User: The target is Galectin-1: ASAGVAVTNLNLKPGHCVEIKGSIPPDCKGFAVNLGEDASNFLLHFNARFDLHGDVNKIVCNSKEADAWGSEQREEVFPFQQGAEVMVCFEYQTQKIIIKFSSGDQFSFPVRKVLPSIPFLSLEGLAFKSITTE

The starting nanobody, numbered sequentially along its chain, is: QVQLVESGGGLVQAGGSLRLSCAASGFLFFIYVMAWYRQAPGKQRELVAAISSSGRTNYADFVKGRFTISRGNAKNTVYLQMNSLSVEDTAVYYCATGPFSFDSEDYTYWGQGTQVTVSS

A model of the two together, with the target as the first chain:
Amino acid sequence: ASAGVAVTNLNLKPGHCVEIKGSIPPDCKGFAVNLGEDASNFLLHFNARFDLHGDVNKIVCNSKEADAWGSEQREEVFPFQQGAEVMVCFEYQTQKIIIKFSSGDQFSFPVRKVLPSIPFLSLEGLAFKSITTE
Amino acid sequence: QVQLVESGGGLVQAGGSLRLSCAASGFLFFIYVMAWYRQAPGKQRELVAAISSSGRTNYADFVKGRFTISRGNAKNTVYLQMNSLSVEDTAVYYCATGPFSFDSEDYTYWGQGTQVTVSS
């Protein structure tokens, strides 16, 4: 069973990005990347759902503040396949996070609480190969 | 795979105490809400207590200060200390959580349950 990974000293500043590379398990029902202050406070919860919570091939994003979820944002783009390699970049801008895929697709998610840097990243459901900042 | 394994149930006399444990694995325990539910024979499953990743607690009205939920993040375990038990507390107690669910109202993973029986 995959337990996931968490980084508590990410130090992702505005104008910079974090790149995640990994492998999607062939039987993956979904994976998630969280960026924020800590486990109770996400600027971005990015959830790719192959077959999860009644969603099929859907990206669902949200924020969390003091354990309370904000408003969902759902995307029609879904550039993932079970069993395939994946690369996702998250670029922190002060007013938004830009999510970029190796397909060339991208979308943005609003920053609902501006931080001087993002210290926390967690990843579940993906066999990660690298997590790098630039 | 998410696994939740309850223990600590048993037979106890009214007025007594029990401490339930739920060992969790297969997810990043410390970032999710953990909850205890119970189900008495012929009744619907009902929330007993929940604890957030930050340690905020929520209790059903019937608890009336008798139960305490806590979590040990280093041990991936959630606890329910039950004091001043009465016959009405007899039920199967379930541990629940919802990784990858940001609606938080749907607990999608459940343990097998542990029986608590309170005799008069």

Expert: Every structure and binding outcome here is computed rather than measured.

User: What is the expected outcome of Gly26Ala with Thr108Tyr, relative to the starting design?

Expert: Binding is likely much impaired, so neither change stays. Gly26 in CDR1 originally grazes the target's Ser2 and Ala3, and Thr108 in CDR3 grazes its His53. Both changes add bulk, but the variant has no reliable pose to show whether either crowds the target.

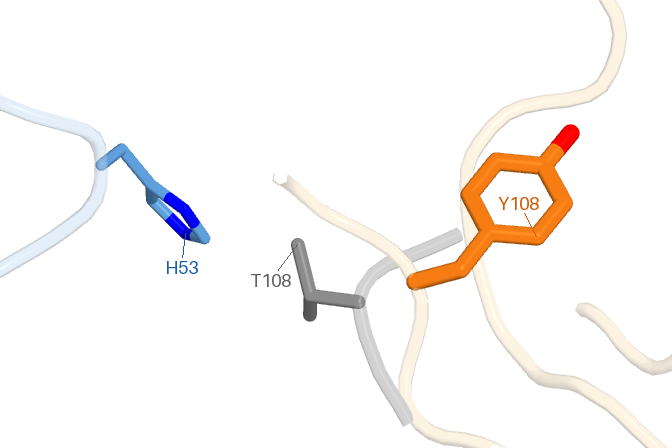
Thr108Tyr near target His53, with the variant laid onto the earlier pose, the old side chain gray, the new one orange and the target blue. In every panel, a dashed line is a polar contact in that particular model; the text follows the consensus of the predictions, so the two can differ.

User: True or false: Ser101Trp with Ser104Pro would outperform the starting design.

Expert: False, the two are predicted to tie, and the start is retained. Trp101 packs against a target patch including Ala32, His45 and Leu52, and hydrogen-bonds to His53 and Glu124, while Pro104 only brushes His53. However, the binder's Phe100 loses its contacts with Ala32, Leu52 and His53, so the tryptophan seems to take over its neighbor's job.

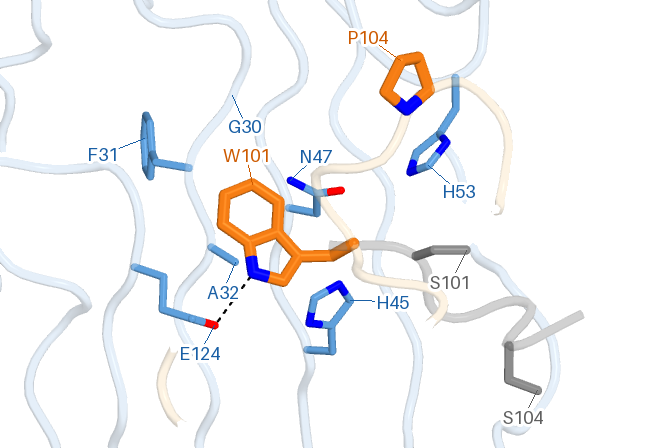
Ser101Trp and Ser104Pro, with target residues including Ala32, His45, His53 and Glu124.

User: Is Ser101Gly tolerated without loss of affinity?

Expert: Yes, and predicted affinity even improves greatly, making this the best design so far. Neither residue makes much contact itself. Nearby, the binder's Pro99 gains packing against target Leu52 and His53, and Phe100 against Gly30, although Phe100 and Phe102 lose some other contacts. Glycine's backbone freedom may let CDR3 settle more comfortably.

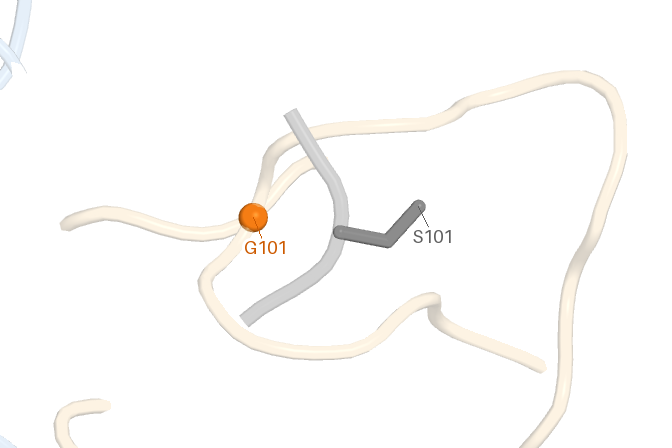
Ser101Gly, with the old binder laid onto the new pose.

User: Would you expect Tyr32Arg with Gly101Ser to loosen the binder's hold?

Expert: Yes, the modelled hold loosens sharply, and both are dropped. Tyr32 packs against and hydrogen-bonds to the target's Glu124, which Arg32 hardly reaches. Ser101 bonds to that glutamate instead, the pose shifts, and the binder's Leu28 loses its grip on it. Undoing the helpful glycine probably explains part of the loss.

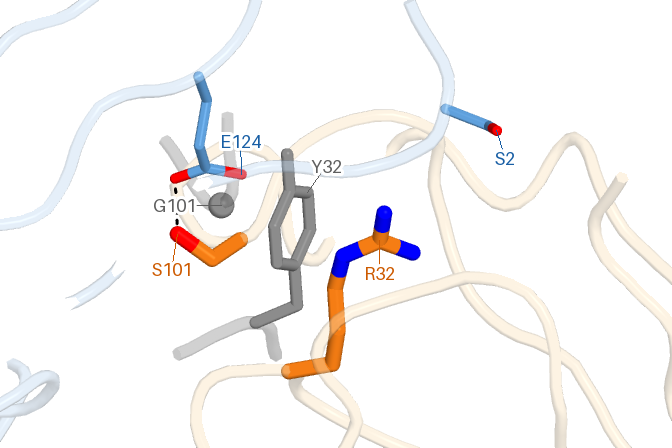
Tyr32Arg and Gly101Ser, with target Ser2 and Glu124.

User: Any binding benefit from Tyr32Arg, Arg56Lys and Asp103Ser?

Expert: None, the set is a predicted liability and is discarded. Arg32 forms a salt bridge with target Glu124, Lys56 bonds to the backbone of target Ala66, and Ser103 skims target Trp69. These favorable-looking contacts don't explain the decline, though a salt bridge may be a poor trade for the tyrosine's ring and hydrogen bond.

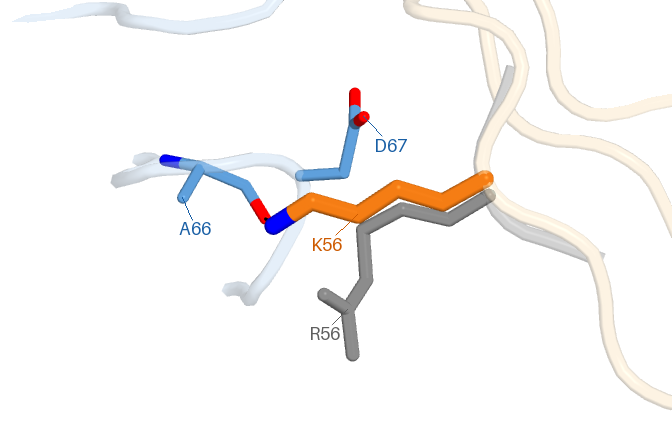
Arg56Lys beside target Ala66 and Asp67.

User: How should Tyr32His with Ser54Gly compare with the best design so far?

Expert: Binding is likely improved, and both changes carry forward. His32 keeps the hydrogen bond to target Glu124 with a smaller ring. In CDR2, Gly54 still bonds to target Ser40 and now engages Asp67 through its backbone instead of a hydroxyl. The binder's Leu28 also gains packing against target Val5. Either change could be responsible.

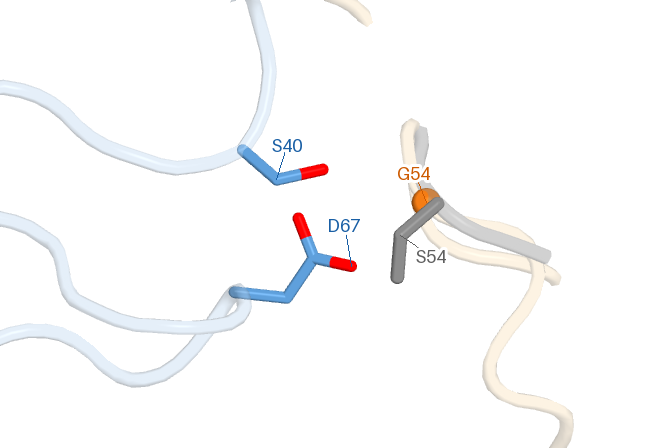
Ser54Gly beside target Ser40 and Asp67.

User: True or false: a variant with Leu28Trp, Ser53Phe and Gly101Asn would outperform that design.

Expert: False, it is predicted to underperform badly and is set aside. Leu28 fits against the target's Ala3, Gly4, Val5 and Glu124, while Ser53 bonds to its Ala39, Ser40 and Asp67. Large rings may not fit there, and the flexible Gly101 is lost too, but no trustworthy pose emerges to separate these effects.

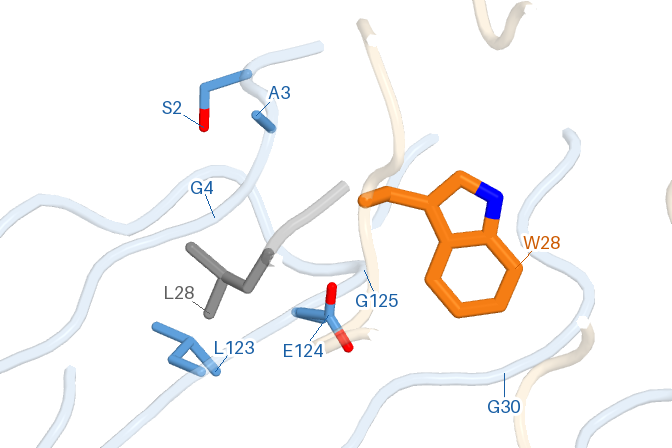
Leu28Trp laid onto the earlier pose, with target residues including Ala3, Gly4 and Glu124.

User: Is Arg56Lys alone tolerated without loss of affinity?

Expert: Yes, with predicted affinity about unchanged, so Arg56 stays in the best design so far. Both side chains donate a hydrogen bond to the backbone of target Ala66, which appears to accept either positive group.

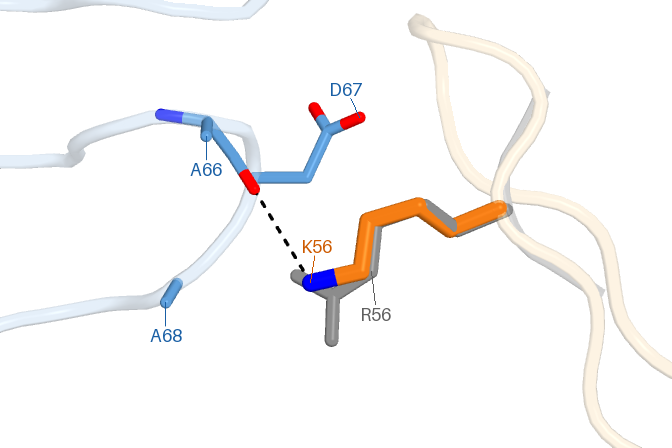
Arg56Lys with target Ala66, Asp67 and Ala68.

User: Would you expect Ser52Thr, Ser53Ala and Arg56Lys together to loosen the hold?

Expert: No, the modelled hold tightens, and all three are kept. Thr52 preserves the hydrogen bond and packing with target Asp67. Ala53 gives up serine's hydrogen bonds but still rests against target Ala39, so those bonds may scarcely repay the cost of shedding water. Since Arg56Lys alone is neutral, the gain probably involves position 52, 53 or both.

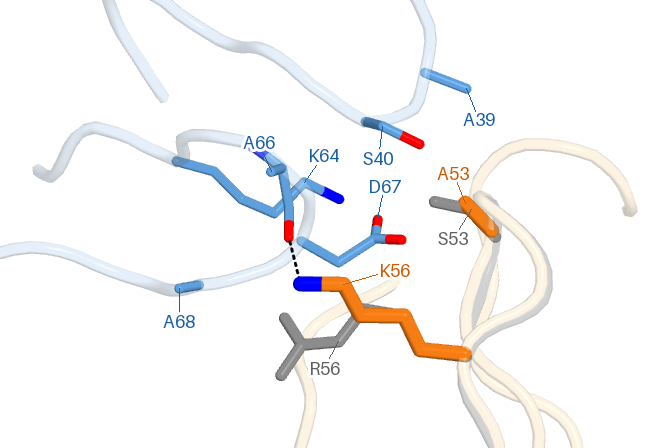
Ser53Ala and Arg56Lys, with target residues including Ala39, Ser40, Ala66 and Asp67.

User: Any binding benefit from Ile31Asp with Gly54His?

Expert: None, the pair is a severe predicted liability and is dropped. Ile31 offers a nonpolar surface to target Ala39, and Gly54's backbone bonds to target Ser40 and Asp67. A charge at the first site or a ring at the second could disrupt that fit, though the variant cannot be placed with confidence.

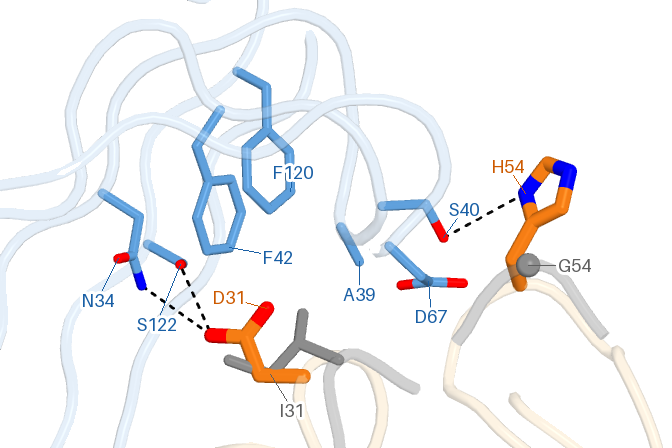
Ile31Asp and Gly54His, with target residues including Ala39, Ser40, Asp67 and Phe120.

User: What is the expected outcome of Phe27Asp with Asp103Tyr?

Expert: Binding is likely much impaired relative to the best design so far, which stands. Phe27 only brushes the target's Ala3 and Glu124, and Asp103 its Trp69. Such light contacts don't explain the loss, and the variant lacks a dependable pose. Phe27 might support the shape of CDR1.

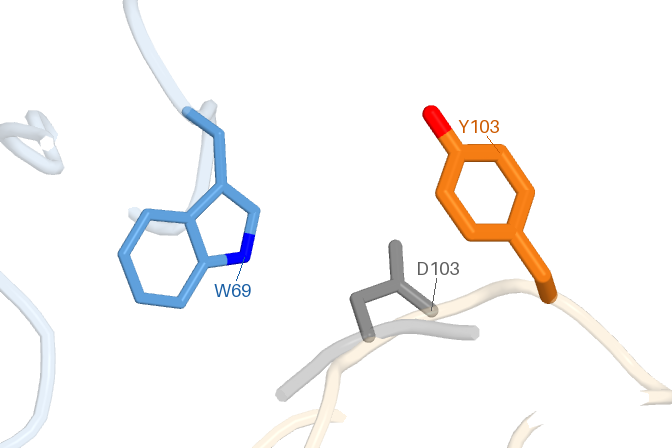
Asp103Tyr laid onto the earlier pose, near target Trp69.

User: True or false: Val33Pro with Pro99Leu would outperform the best design so far.

Expert: True, it is predicted to bind better, and both changes are adopted. Position 33 has no steady target contact either way. Leu99 trades proline's packing against target Leu52 and His53 for a backbone hydrogen bond to His53. The binder's Leu28 regains target Ala3, and Phe100 exchanges target Gly30 for His45, which suggests a benefit from adjusted loop shape.

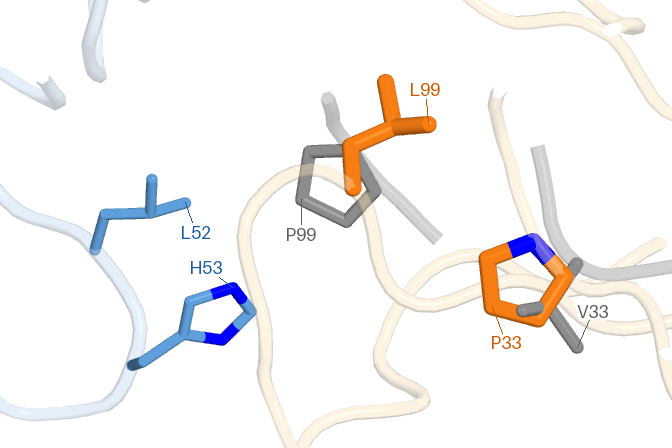
Pro99Leu and Val33Pro, with target Leu52 and His53.

User: Are Ala53Ser, Gly54Ser and Asp103Pro tolerated without loss of affinity?

Expert: No, predicted affinity falls, so none is kept. The serines add hydrogen bonds around the target's Ala39, Ser40 and Asp67, while position 103 still makes no steady contact. Meanwhile, the binder's Phe100 and Phe102 both lose target His45, and Gly101 loses its bond to target His53. Proline may distort CDR3, though its effect is not isolated.

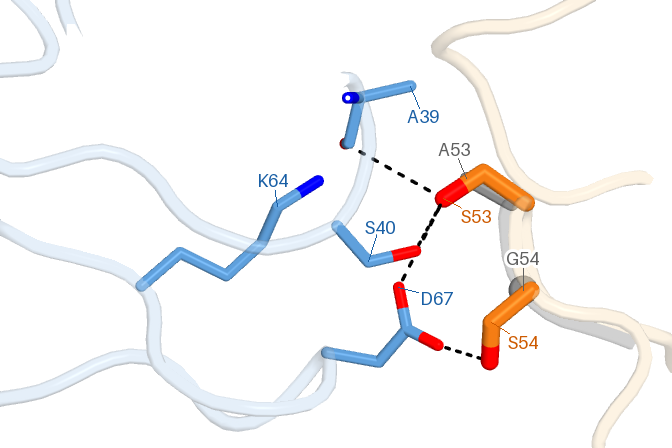
Ala53Ser and Gly54Ser, with target Ala39, Ser40, Lys64 and Asp67.

User: Would you expect His32Asn, Phe102Thr and Asp106His to loosen the hold?

Expert: Yes, it loosens in the prediction, and the variant is discarded. Asn32 keeps the hydrogen bond to target Glu124 but loses the packing. Thr102 retains much of phenylalanine's site and bonds to target Glu72, but no longer reaches Val60. His106 lies against target His53 as aspartate does. Reduced packing may be the cost, along with the binder's Asp103 now sitting near the like-charged Glu72.

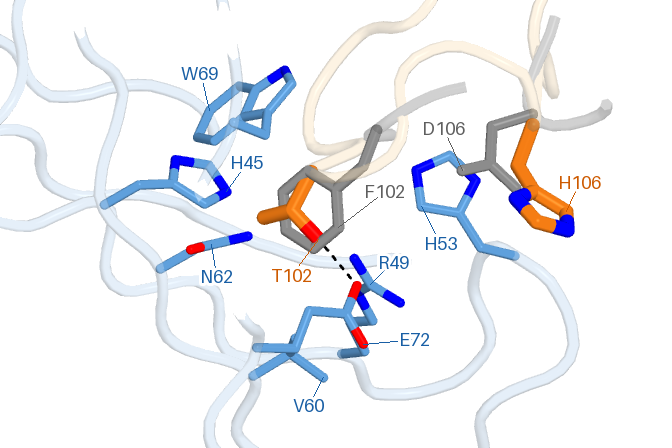
Phe102Thr and Asp106His, with target residues including His45, His53, Val60, Trp69 and Glu72.

User: Any binding benefit from His32Arg, Ala53Leu and Gly54Ser?

Expert: None, they are a major predicted liability and are left behind. No credible pose remains to compare with His32's contact to target Glu124, or with the fit of Ala53 and Gly54 against target Ala39, Ser40 and Asp67. Each replacement is larger, so crowding is plausible.

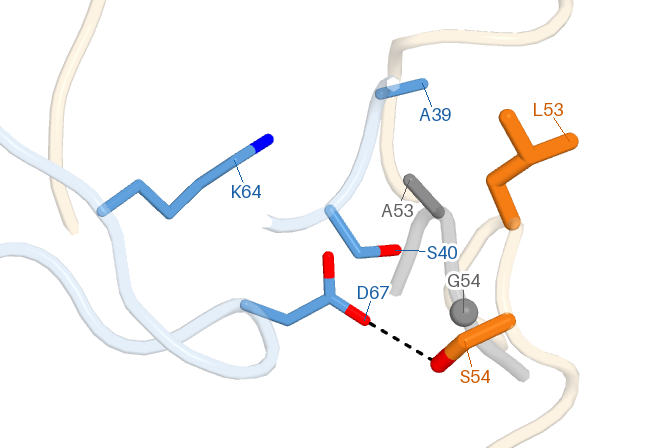
Ala53Leu and Gly54Ser, with target Ala39, Ser40, Lys64 and Asp67.

User: How should Leu28Ile with Ala53Val compare with the best design so far?

Expert: Binding is likely much impaired, so neither carries forward. Ile28 loses leucine's packing and backbone hydrogen bond with target Ala3. Val53 adds contact with target Ser40, but the binder's Lys56 loses target Ala66, and Phe100 loses target His45 and Arg49. Both new side chains branch next to the backbone, which may nudge the loops out of place.

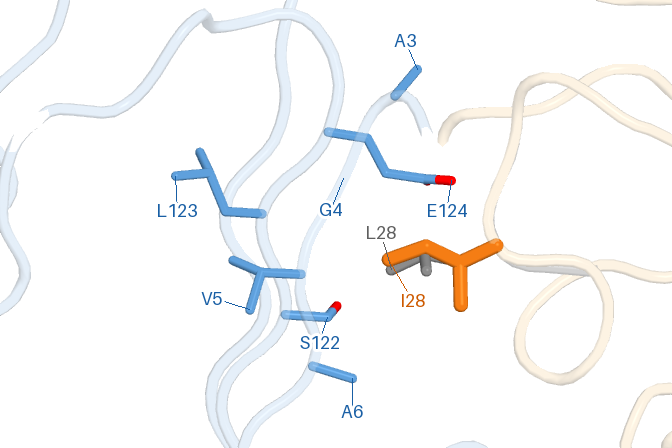
Leu28Ile, with target residues including Ala3, Gly4, Val5 and Glu124.

User: True or false: Tyr107Ile with Thr108Ile would outperform the best design so far.

Expert: False, a tie is predicted, and the changes are not adopted. Position 107 has no steady contact before or after, while Ile108 gains packing against target Leu52 and His53. Losses elsewhere, including the binder's Asp106 contact with His53, may cancel that gain.

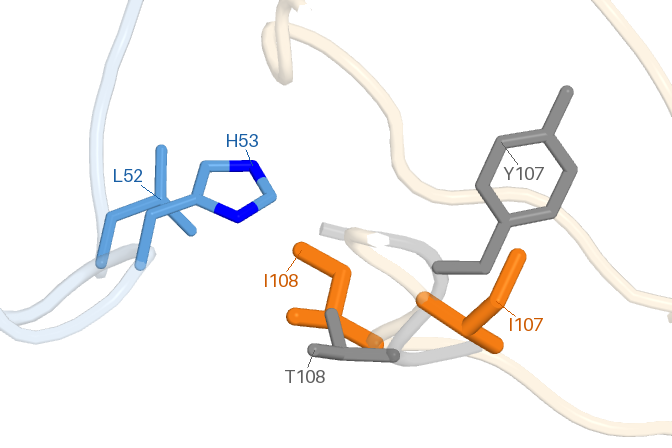
Thr108Ile and Tyr107Ile, with target Leu52 and His53.

User: Are Phe30Ser, Phe100Asn and Gly101Asp tolerated without loss of affinity?

Expert: No, predicted affinity drops steeply, and the set is rejected. Phe30 covers the target's Ala6, Ala39 and Phe120, and Phe100 a patch including its Phe31, Ala32, His45 and Leu52. The small polar replacements make only glancing contact. Asp101 rests against target His53, but the backbone bonds to it from binder positions 99 and 101 disappear. Lost aromatic packing is a likely contributor.

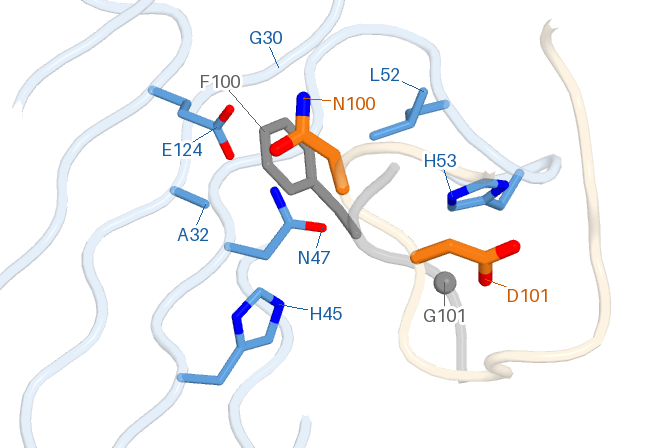
Phe100Asn and Gly101Asp, with target residues including Ala32, His45, Leu52 and His53.

User: Which design is best overall, and what does this target want from a binder?

Expert: The best carries Tyr32His, Val33Pro, Ser52Thr, Ser53Ala, Ser54Gly, Arg56Lys, Pro99Leu and Ser101Gly. It has a confidently modelled interface and is predicted to bind far better than the start: QVQLVESGGGLVQAGGSLRLSCAASGFLFFIHPMAWYRQAPGKQRELVAAITAGGKTNYADFVKGRFTISRGNAKNTVYLQMNSLSVEDTAVYYCATGLFGFDSEDYTYWGQGTQVTVSS

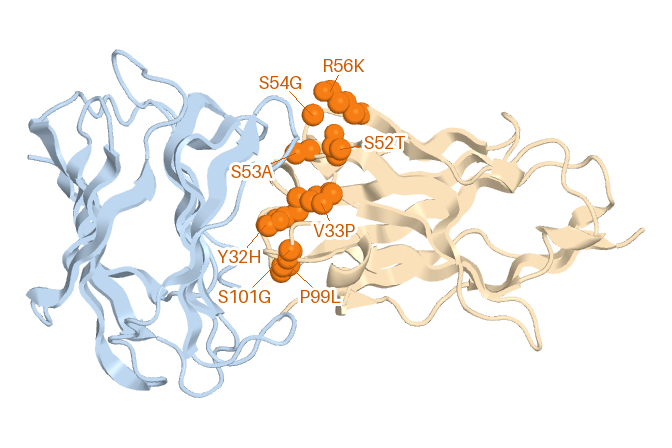
The whole final complex, with the target pale blue, the binder pale orange and side chains that differ from the start as orange spheres.

The predictions favor nonpolar anchors supported by small loop residues. In CDR1, Leu28 lies along the target's N-terminal stretch, Phe30 and Ile31 cover the area around its Ala39, and His32 offers a ring and a hydrogen bond to its Glu124. In CDR3, Phe100 fills the target patch around Ala32 and Leu52, and Phe102 sits against its His45, Val60 and Trp69. Glycine is favored between these aromatics at 101, the only change shown to help on its own, and the backbones of Leu99 and Gly101 bond to target His53.

In CDR2, the predictions favor a compact surface: a hydroxyl at 52 for target Asp67, alanine at 53 against target Ala39, glycine at 54 for backbone bonds, and either lysine or arginine at 56.

They disfavor variants with arginine at 32, larger side chains at 53 or 54, isoleucine or tryptophan at 28, or polar replacements for the phenylalanines, although all these warnings come from combined changes. An added contact is not enough by itself to improve predicted binding, because it often comes with the loss of contacts elsewhere.